The target is the uncharacterized 11.3 kDa protein in the lys 3' region of Haemophilus phage HP1.

Target sequence: MEKTQAQSLLEKLTGNLKDSVTLNVAGVDFTFIRDNAAYDQMLNDIESNNKVTPIKDYLLAIVAREQKEALLEIIHVPTLAAQLAAKVNEVFVPEIQITVKN

Starting binder: DREDRYIRREIRRYLRRHRRALRRRDAEEAEREASRFIRFAKRELKKNPGSPVHKLAFWIALFLATMAEALEDGDFENARRAFRIAEEMERSS

The two are predicted to dock like this:
């Protein structure tokens, strides 16, 4: 059965989405696994009275299981959680170009 | 884009307000401004989740929140670091 143009486009869009990202933190590699539900939970949990803890929770939820203890040792270094999450977001939430054709 | 220009203007306005709080070491003002910017950025991102400029506002707001927490703790060096990261994100966008 031959794929439609729509099926081919869908495969291209999803094939461009990486399921993991590895970040080097001061010489140590940490691998994070895409989890869109955890990302959405982080967005929902971030509020005016709880701004940074949800970022740490998100990263701990998506880091490779064997690296969670190591991440716990460093996640509280000032600014680190926000920096890591921003880098992870560059990979897991890429910009998709959508334009209006007139 | 009119909306993109509006969001970028708001980013710059909040950066100015946070810079003032940082210079004065006013943790209460920084916390108040960070809370306001987080609410604004979340609301706008929900309206246009794929927009690069709306995502930029959200992440800048998170670094400014980090600055406010550092300032509350009396950690002025890390407060300045968080602010500089937020500024660089705006400049490099």
């Amino acid at each position: 059965m031959e794929k439609t143009q729509a099926q081919s486009l869908l495969e291209k869009l999803t094939g461009n989405l990486k399921d993991s990202v590895t970040l080097n933190v001061a010489g140590v590699d940490f691998t994070f696994i895409r989890d869109n539900a955890a990302y959405d939970q982080m967005l929902n949990d971030i509020e005016s009275n709880n701004k940074v803890t949800p970022i740490k929770d998100y990263l701990l939820a998506i880091v490779a299981r064997e690296q969670k203890e190591a991440l716990l040792e460093i996640i509280h270094v000032p600014t680190l959680a926000a920096q890591l999450a921003a880098k992870v977001n560059e990979v897991f939430v890429p910009e998709i170009q959508i334009t209006v054709k007139n | 884009d009119r909306e993109d220009r509006y969001i970028r203007r708001e980013i710059r306005r909040y950066l100015r307000r946070h810079r003032r709080a940082l210079r004065r070491r006013d943790a209460e003002e920084a916390e108040r401004e960070a809370s306001r910017f987080i609410r604004f950025a979340k609301r706008e991102l929900k309206k246009n989740p794929g927009s690069p400029v709306h995502k930029l506002a959200f992440w800048i707001a998170l670094f400014l929140a980090t600055m406010a927490e550092a300032l509350e703790d009396g950690d002025f060096e890390n407060a300045r670091r968080a602010f500089r990261i937020a500024e660089e994100m705006e400049r490099s966008s």

Every structure and outcome described here is a computed prediction, and nothing has been measured.

## Mutant 1: Lys46 and Trp59

Arginine in place of the binder's Lys46, with asparagine in place of Trp59, gives a large predicted gain and becomes the reference. On helix 3, the tryptophan lies against target Met42, Ala85, Ala86 and Asn89. The smaller asparagine keeps the Ala86 contact and hydrogen-bonds to target Asn89 and Glu90, suggesting that this patch rewards a polar partner. On helix 2, arginine hydrogen-bonds to target Asn44, where lysine has no lasting contact. Either edit could carry the gain.

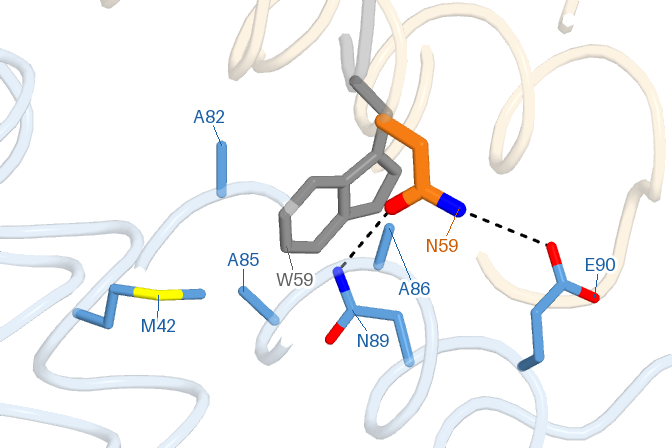
Asparagine (orange) in place of Trp59 (gray), with target residues in blue, including Ala86, Asn89 and Glu90. Each close-up shows one of several predicted models, with close polar atoms joined by dashes; the discussion ignores those that don't recur across predictions.

## Mutant 2: Ser35

Threonine in place of Ser35 scores level with the reference and is not kept. Both helix 2 side chains carry a hydroxyl, and both hydrogen-bond to target Lys51 and the backbone of target Ser48. Binder Lys55 loses a salt bridge to target Glu90 without evident cost.

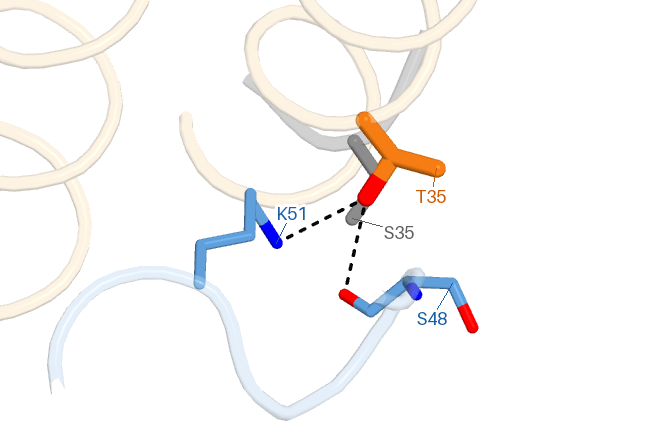
Threonine in place of Ser35, beside target Ser48 and Lys51.

## Mutant 3: Asp26 and Asn59

Asparagine in place of Asp26 and phenylalanine in place of Asn59 are together predicted to impair binding. Binder position 26, in a loop, has no stable target contact either way. The phenylalanine rests on target Ala85, Ala86 and Asn89 but cannot make asparagine's hydrogen bonds, which is the likelier source of the loss.

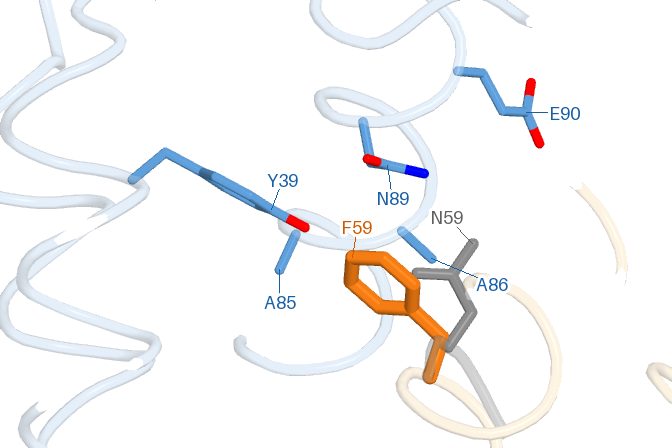
Phenylalanine in place of Asn59, with target Ala85, Ala86, Asn89 and Glu90.

## Mutant 4: Phe63

Glutamine in place of Phe63 scores slightly above the reference and is carried forward. The ring, on helix 3, contacts target Ala82 and Gln83. Glutamine stays against Ala82 and adds a hydrogen bond to its backbone, which may just outweigh the packing given up.

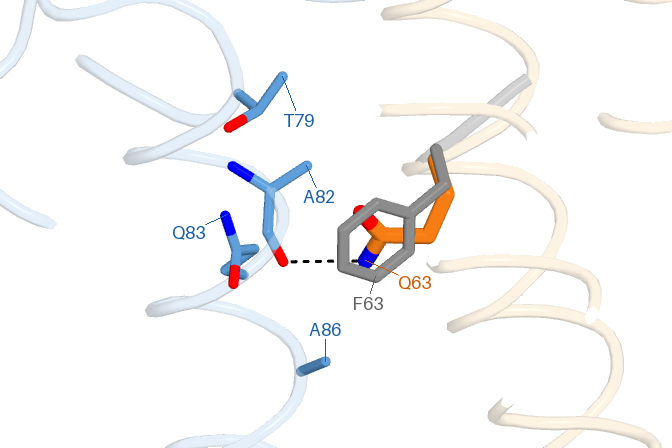
Glutamine in place of Phe63, with target Thr79, Ala82, Gln83 and Ala86.

## Mutant 5: Asn59

Methionine in place of Asn59 brings a large predicted loss. It still touches target Ala86, but the hydrogen bond to target Asn89 disappears, and binder Gly50 and Lys55 lose their bonds to the target backbone at Ile96 and Glu90. As a lone edit, it argues that nonpolar packing cannot replace the amide here.

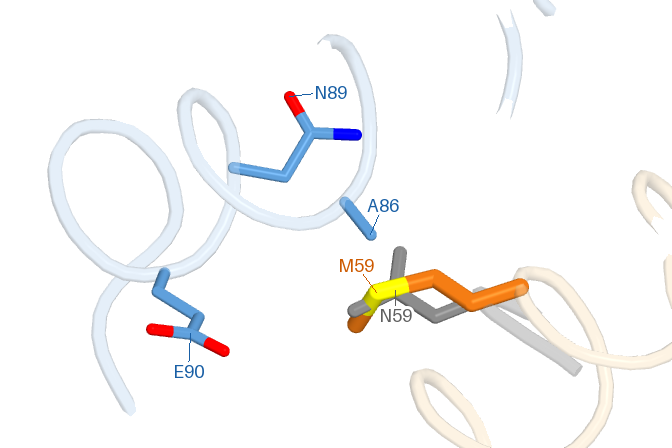
Methionine in place of Asn59, with target Ala86, Asn89 and Glu90.

## Mutant 6: Ala34 and Gly50

With glutamine in place of Ala34 and lysine in place of Gly50, the binder scores far below the reference. The loop glycine makes a main-chain hydrogen bond with target Ile96; lysine trades it for contact with target Val93, perhaps because the bond needs glycine's conformational freedom. On helix 2, glutamine leans on target Lys51, which alanine only grazes, while binder Ser35 and Ile38 lose hold of that lysine. Both disruptions are plausible causes.

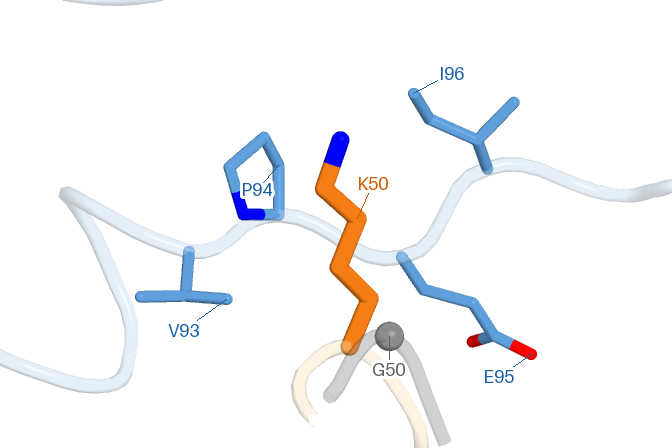
Lysine in place of Gly50, with target Val93, Pro94, Glu95 and Ile96.

## Mutant 7: Ser35 and Ile38

Threonine in place of Ser35, paired with alanine in place of Ile38, is predicted to be harmful. The helix 2 isoleucine sits against target Ile46 and Lys51, whereas alanine hardly reaches Ile46. Threonine misses its bond to the backbone of target Ser48 here, but it is neutral alone in mutant 2, so the lost hydrophobic packing is the stronger suspect.

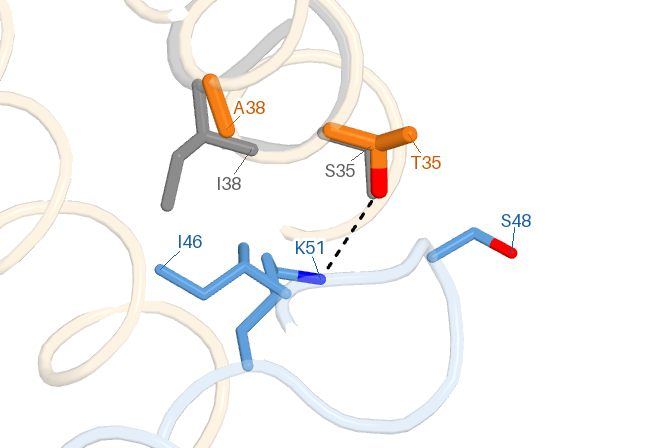
Threonine in place of Ser35 and alanine in place of Ile38, with target Ile46, Ser48 and Lys51.

## Mutant 8: Ser35 and Asn48

Combining threonine in place of Ser35 with leucine in place of Asn48 gives a predicted loss. Threonine preserves serine's contacts, which points toward the loop edit. Yet the asparagine only brushes target Ile96 and leucine finds no regular partner, so the direct contacts explain little.

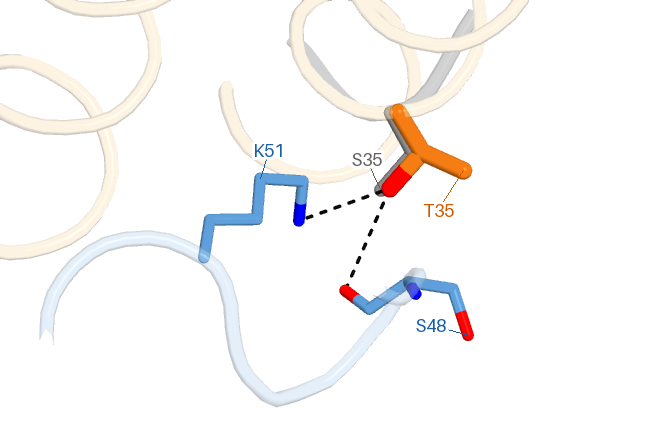
Threonine in place of Ser35, with target Ser48 and Lys51.

## Mutant 9: Lys55

Tyrosine in place of Lys55 is predicted to impair binding severely. This helix 3 lysine lies along target Glu90, Val93 and Glu95, hydrogen-bonding to the backbone of the first two and forming a salt bridge with the third. Tyrosine retains only the packing against Glu90. A flexible, positively charged side chain seems much better matched to this acidic stretch.

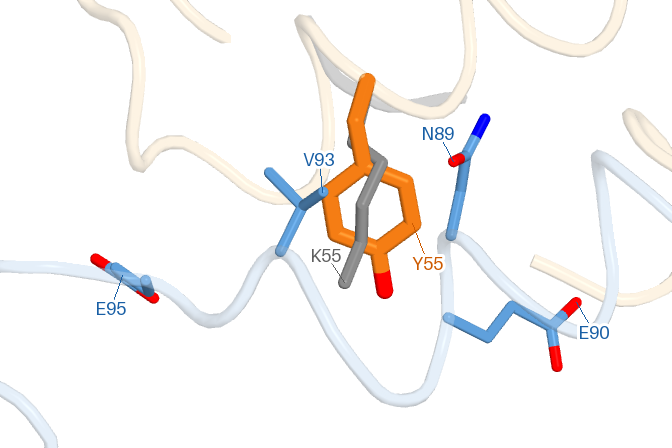
Tyrosine in place of Lys55, with target Glu90, Val93 and Glu95.

## Mutant 10: Ala82

Tyrosine in place of the binder's Ala82, on helix 4, scores far below the reference. Alanine scarcely meets target Thr79, while the ring presses on both Pro78 and Thr79. Meanwhile, binder Ile38 and Lys42 stop packing against target Ile46, so the added bulk may shift how the whole binder sits.

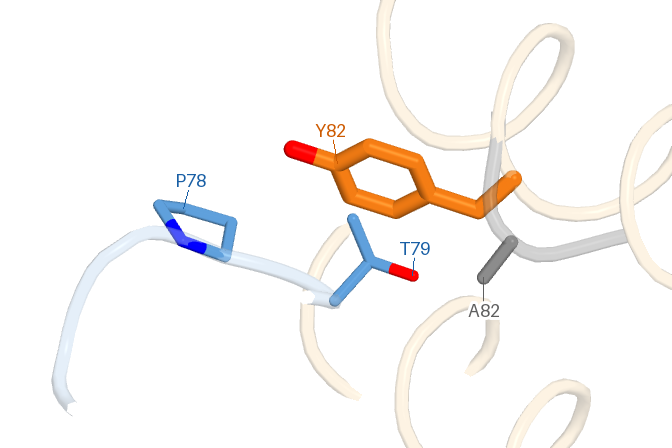
Tyrosine in place of binder Ala82, with target Pro78 and Thr79.

## Mutant 11: Leu45 and Phe76

Isoleucine in place of Leu45 and tyrosine in place of Phe76 yield a slight predicted gain, making this mutant the reference. On helix 2, leucine skims target Tyr39 and Leu43, whereas isoleucine settles against Leu43, possibly a better hydrophobic fit. Neither ring at binder position 76, on helix 4, engages the target consistently, though an indirect contribution remains possible.

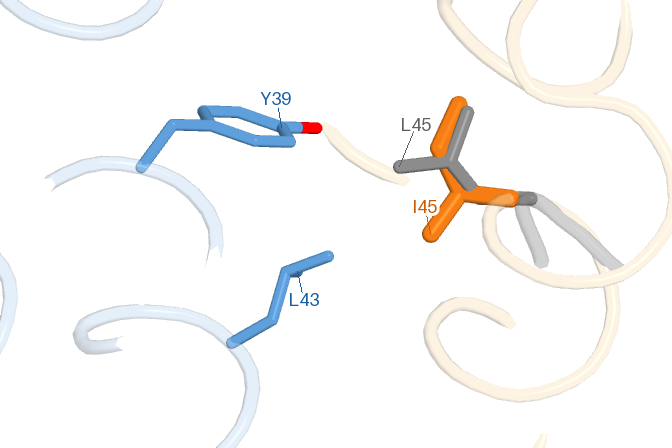
Isoleucine in place of Leu45, with target Tyr39 and Leu43.

## Mutant 12: Asn78 and Arg84

Serine in place of Asn78 and glutamate in place of Arg84, both on helix 4, are predicted to be harmless but offer no gain and are dropped. Serine meets target Pro78 as asparagine does. The charge reversal falls at a position without a persistent target contact, which may be why it is tolerated.

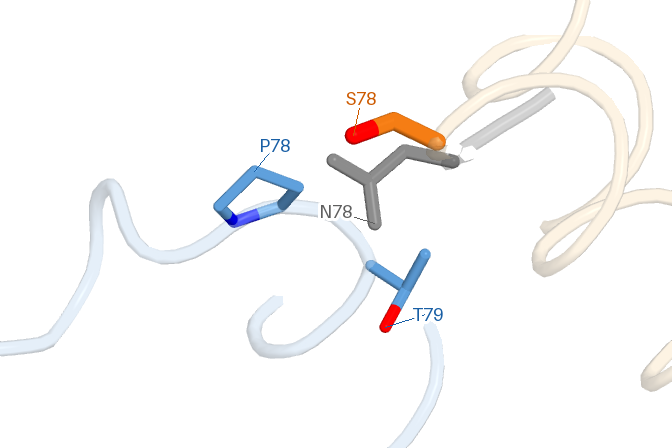
Serine in place of Asn78, with target Pro78 and Thr79.

## Mutant 13: Ser35 and Arg81

Threonine in place of Ser35 with glutamate in place of Arg81 leaves predicted binding about the same, and the reference stands. Threonine again holds target Ser48 and Lys51. On helix 4, glutamate largely gives up arginine's contact with target Thr79, suggesting that this contact contributes little.

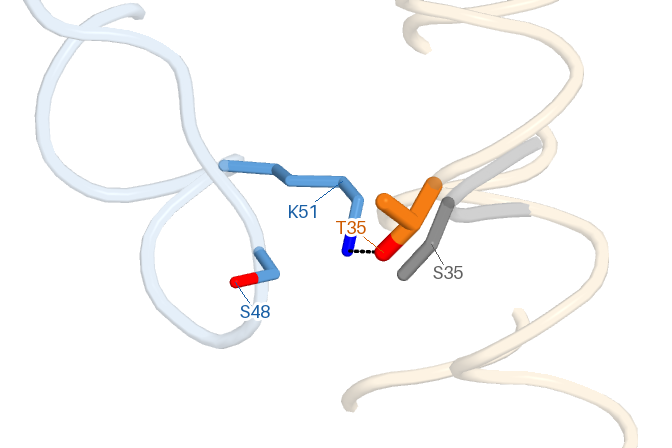
Threonine in place of Ser35, next to target Ser48 and Lys51.

## Mutant 14: Glu44 and Ile45

Arginine in place of Glu44 and valine in place of Ile45 score on a par with the reference, so neither is adopted. Binder position 44, on helix 2, has no regular target partner with either charge. Valine, branched like isoleucine, still reaches target Leu43 and appears to do the same job.

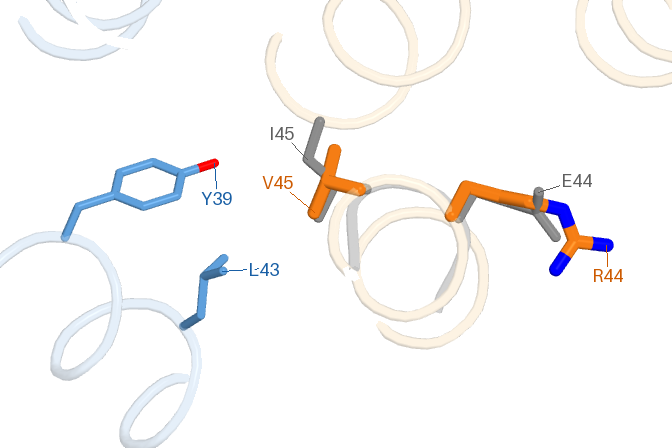
Valine in place of Ile45 and arginine in place of Glu44, with target Tyr39 and Leu43.

## Mutant 15: Ser35 and Ile45

Tryptophan in place of Ser35 plus tyrosine in place of Ile45 is predicted to be very harmful. Tryptophan spreads over target Ile46, Glu47, Ser48 and Lys51 but forfeits serine's hydrogen bond to that lysine. Tyrosine extends beyond target Leu43 to Tyr39 and Val93. Binder Arg39 and Asn59 also lose hydrogen bonds, to target Ser48 and Glu90 respectively, so one or both rings may crowd the interface.

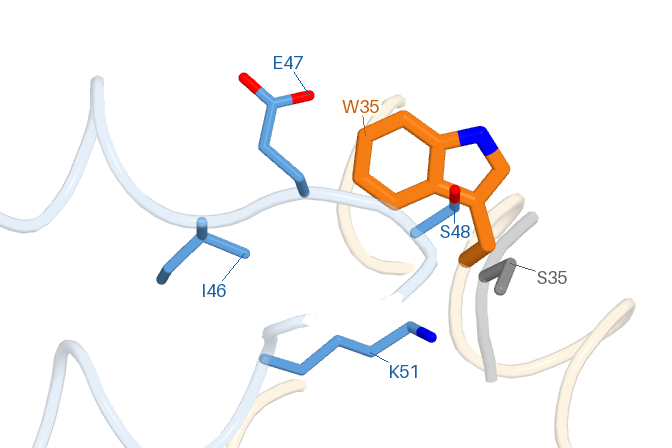
Tryptophan in place of Ser35, with target Ile46, Glu47, Ser48 and Lys51.

## Mutant 16: Asn59 and Asn78

With glutamate in place of Asn59 and serine in place of Asn78, the design scores below the reference. Serine, tolerated in mutant 12, stays on target Pro78. Glutamate keeps the hydrogen bond to target Asn89 but loses the one to Glu90, and binder Lys55 lets go of target Glu90 and Glu95. Repulsion from these acidic residues is a reasonable explanation.

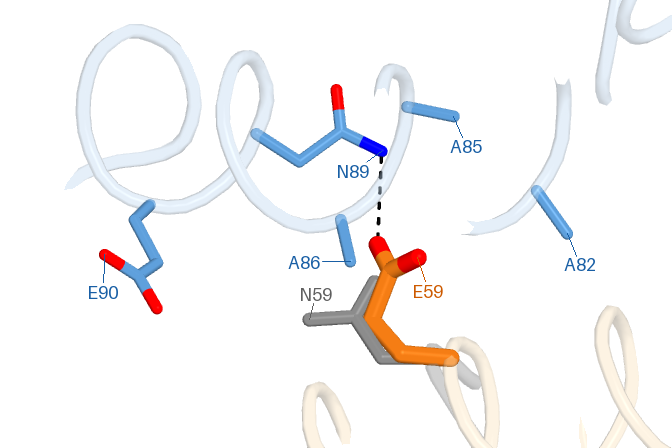
Glutamate in place of Asn59, with target Ala86, Asn89 and Glu90.

## Mutant 17: Glu69 and Asn78

Aspartate in place of Glu69 and threonine in place of Asn78 make no appreciable predicted difference and are left behind. The shorter acid on helix 3 still contacts target Val52, and threonine still contacts target Pro78. Both sites seem to accept modest changes of shape.

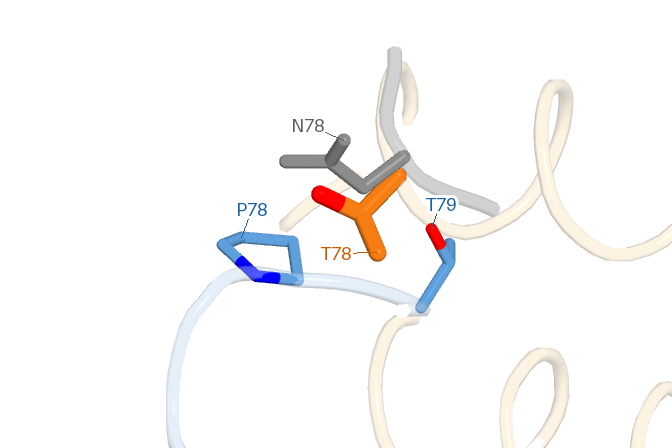
Threonine in place of Asn78, with target Pro78 and Thr79.

## Mutant 18: Lys42 and Glu69

Phenylalanine in place of Lys42 and tyrosine in place of Glu69 produce a large predicted loss. In the reference, the helix 2 lysine hydrogen-bonds to the backbone of target Leu43 and Ile46, and the glutamate touches target Val52. A phenyl ring cannot supply those bonds, but this mutant cannot be placed reliably on the target, so the cause remains uncertain.

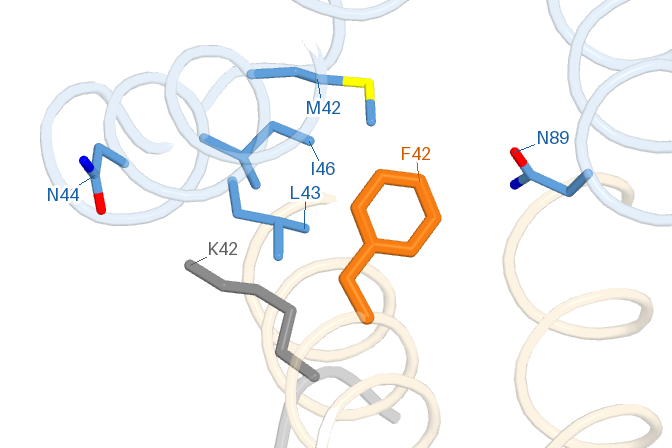
Phenylalanine in place of Lys42, with target Leu43, Asn44 and Ile46.

## The resulting design

The best design is mutant 11, which scores far above the start and has a confidently modelled interface. It carries Ile45, Arg46, Asn59, Gln63 and Tyr76.

Final binder: DREDRYIRREIRRYLRRHRRALRRRDAEEAEREASRFIRFAKREIRKNPGSPVHKLAFNIALQLATMAEALEDGDYENARRAFRIAEEMERSS

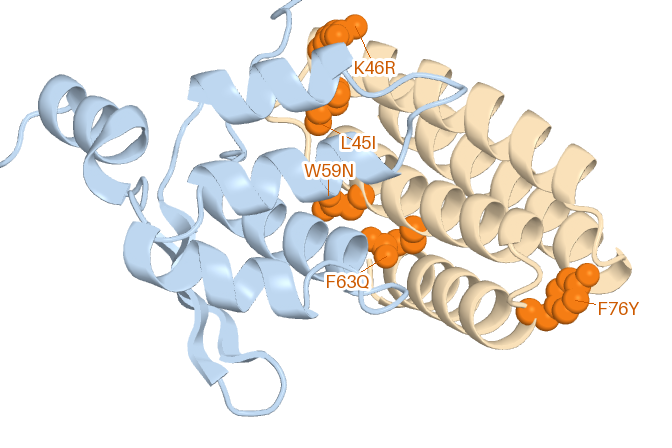
The whole final complex, with the target pale blue, the binder pale orange and the side chains that differ from the start as orange spheres.

## What this target wants

The predictions favor well-placed polar groups on binder helix 3. Position 59 prefers a small, neutral amide facing target Asn89 and Glu90, and position 55 a lysine reaching target Glu95 and the nearby backbone. Glutamine at 63 adds a slight advantage. The preceding loop appears best left with Asn48 and with Gly50, whose backbone pairs with target Ile96.

On helix 2, the favored pattern is a small hydroxyl side chain at 35 for target Ser48 and Lys51, isoleucine at 38 against target Ile46, and isoleucine or valine at 45 against target Leu43. Binder Lys42 and Arg46 donate hydrogen bonds to the same region, although neither is tested alone.

The main thing to avoid is aromatic bulk at the interface: every mutant adding a ring there scores lower, even when it touches more of the target. The predictions also favor keeping binder position 82 small and keeping nonpolar or acidic side chains out of position 59.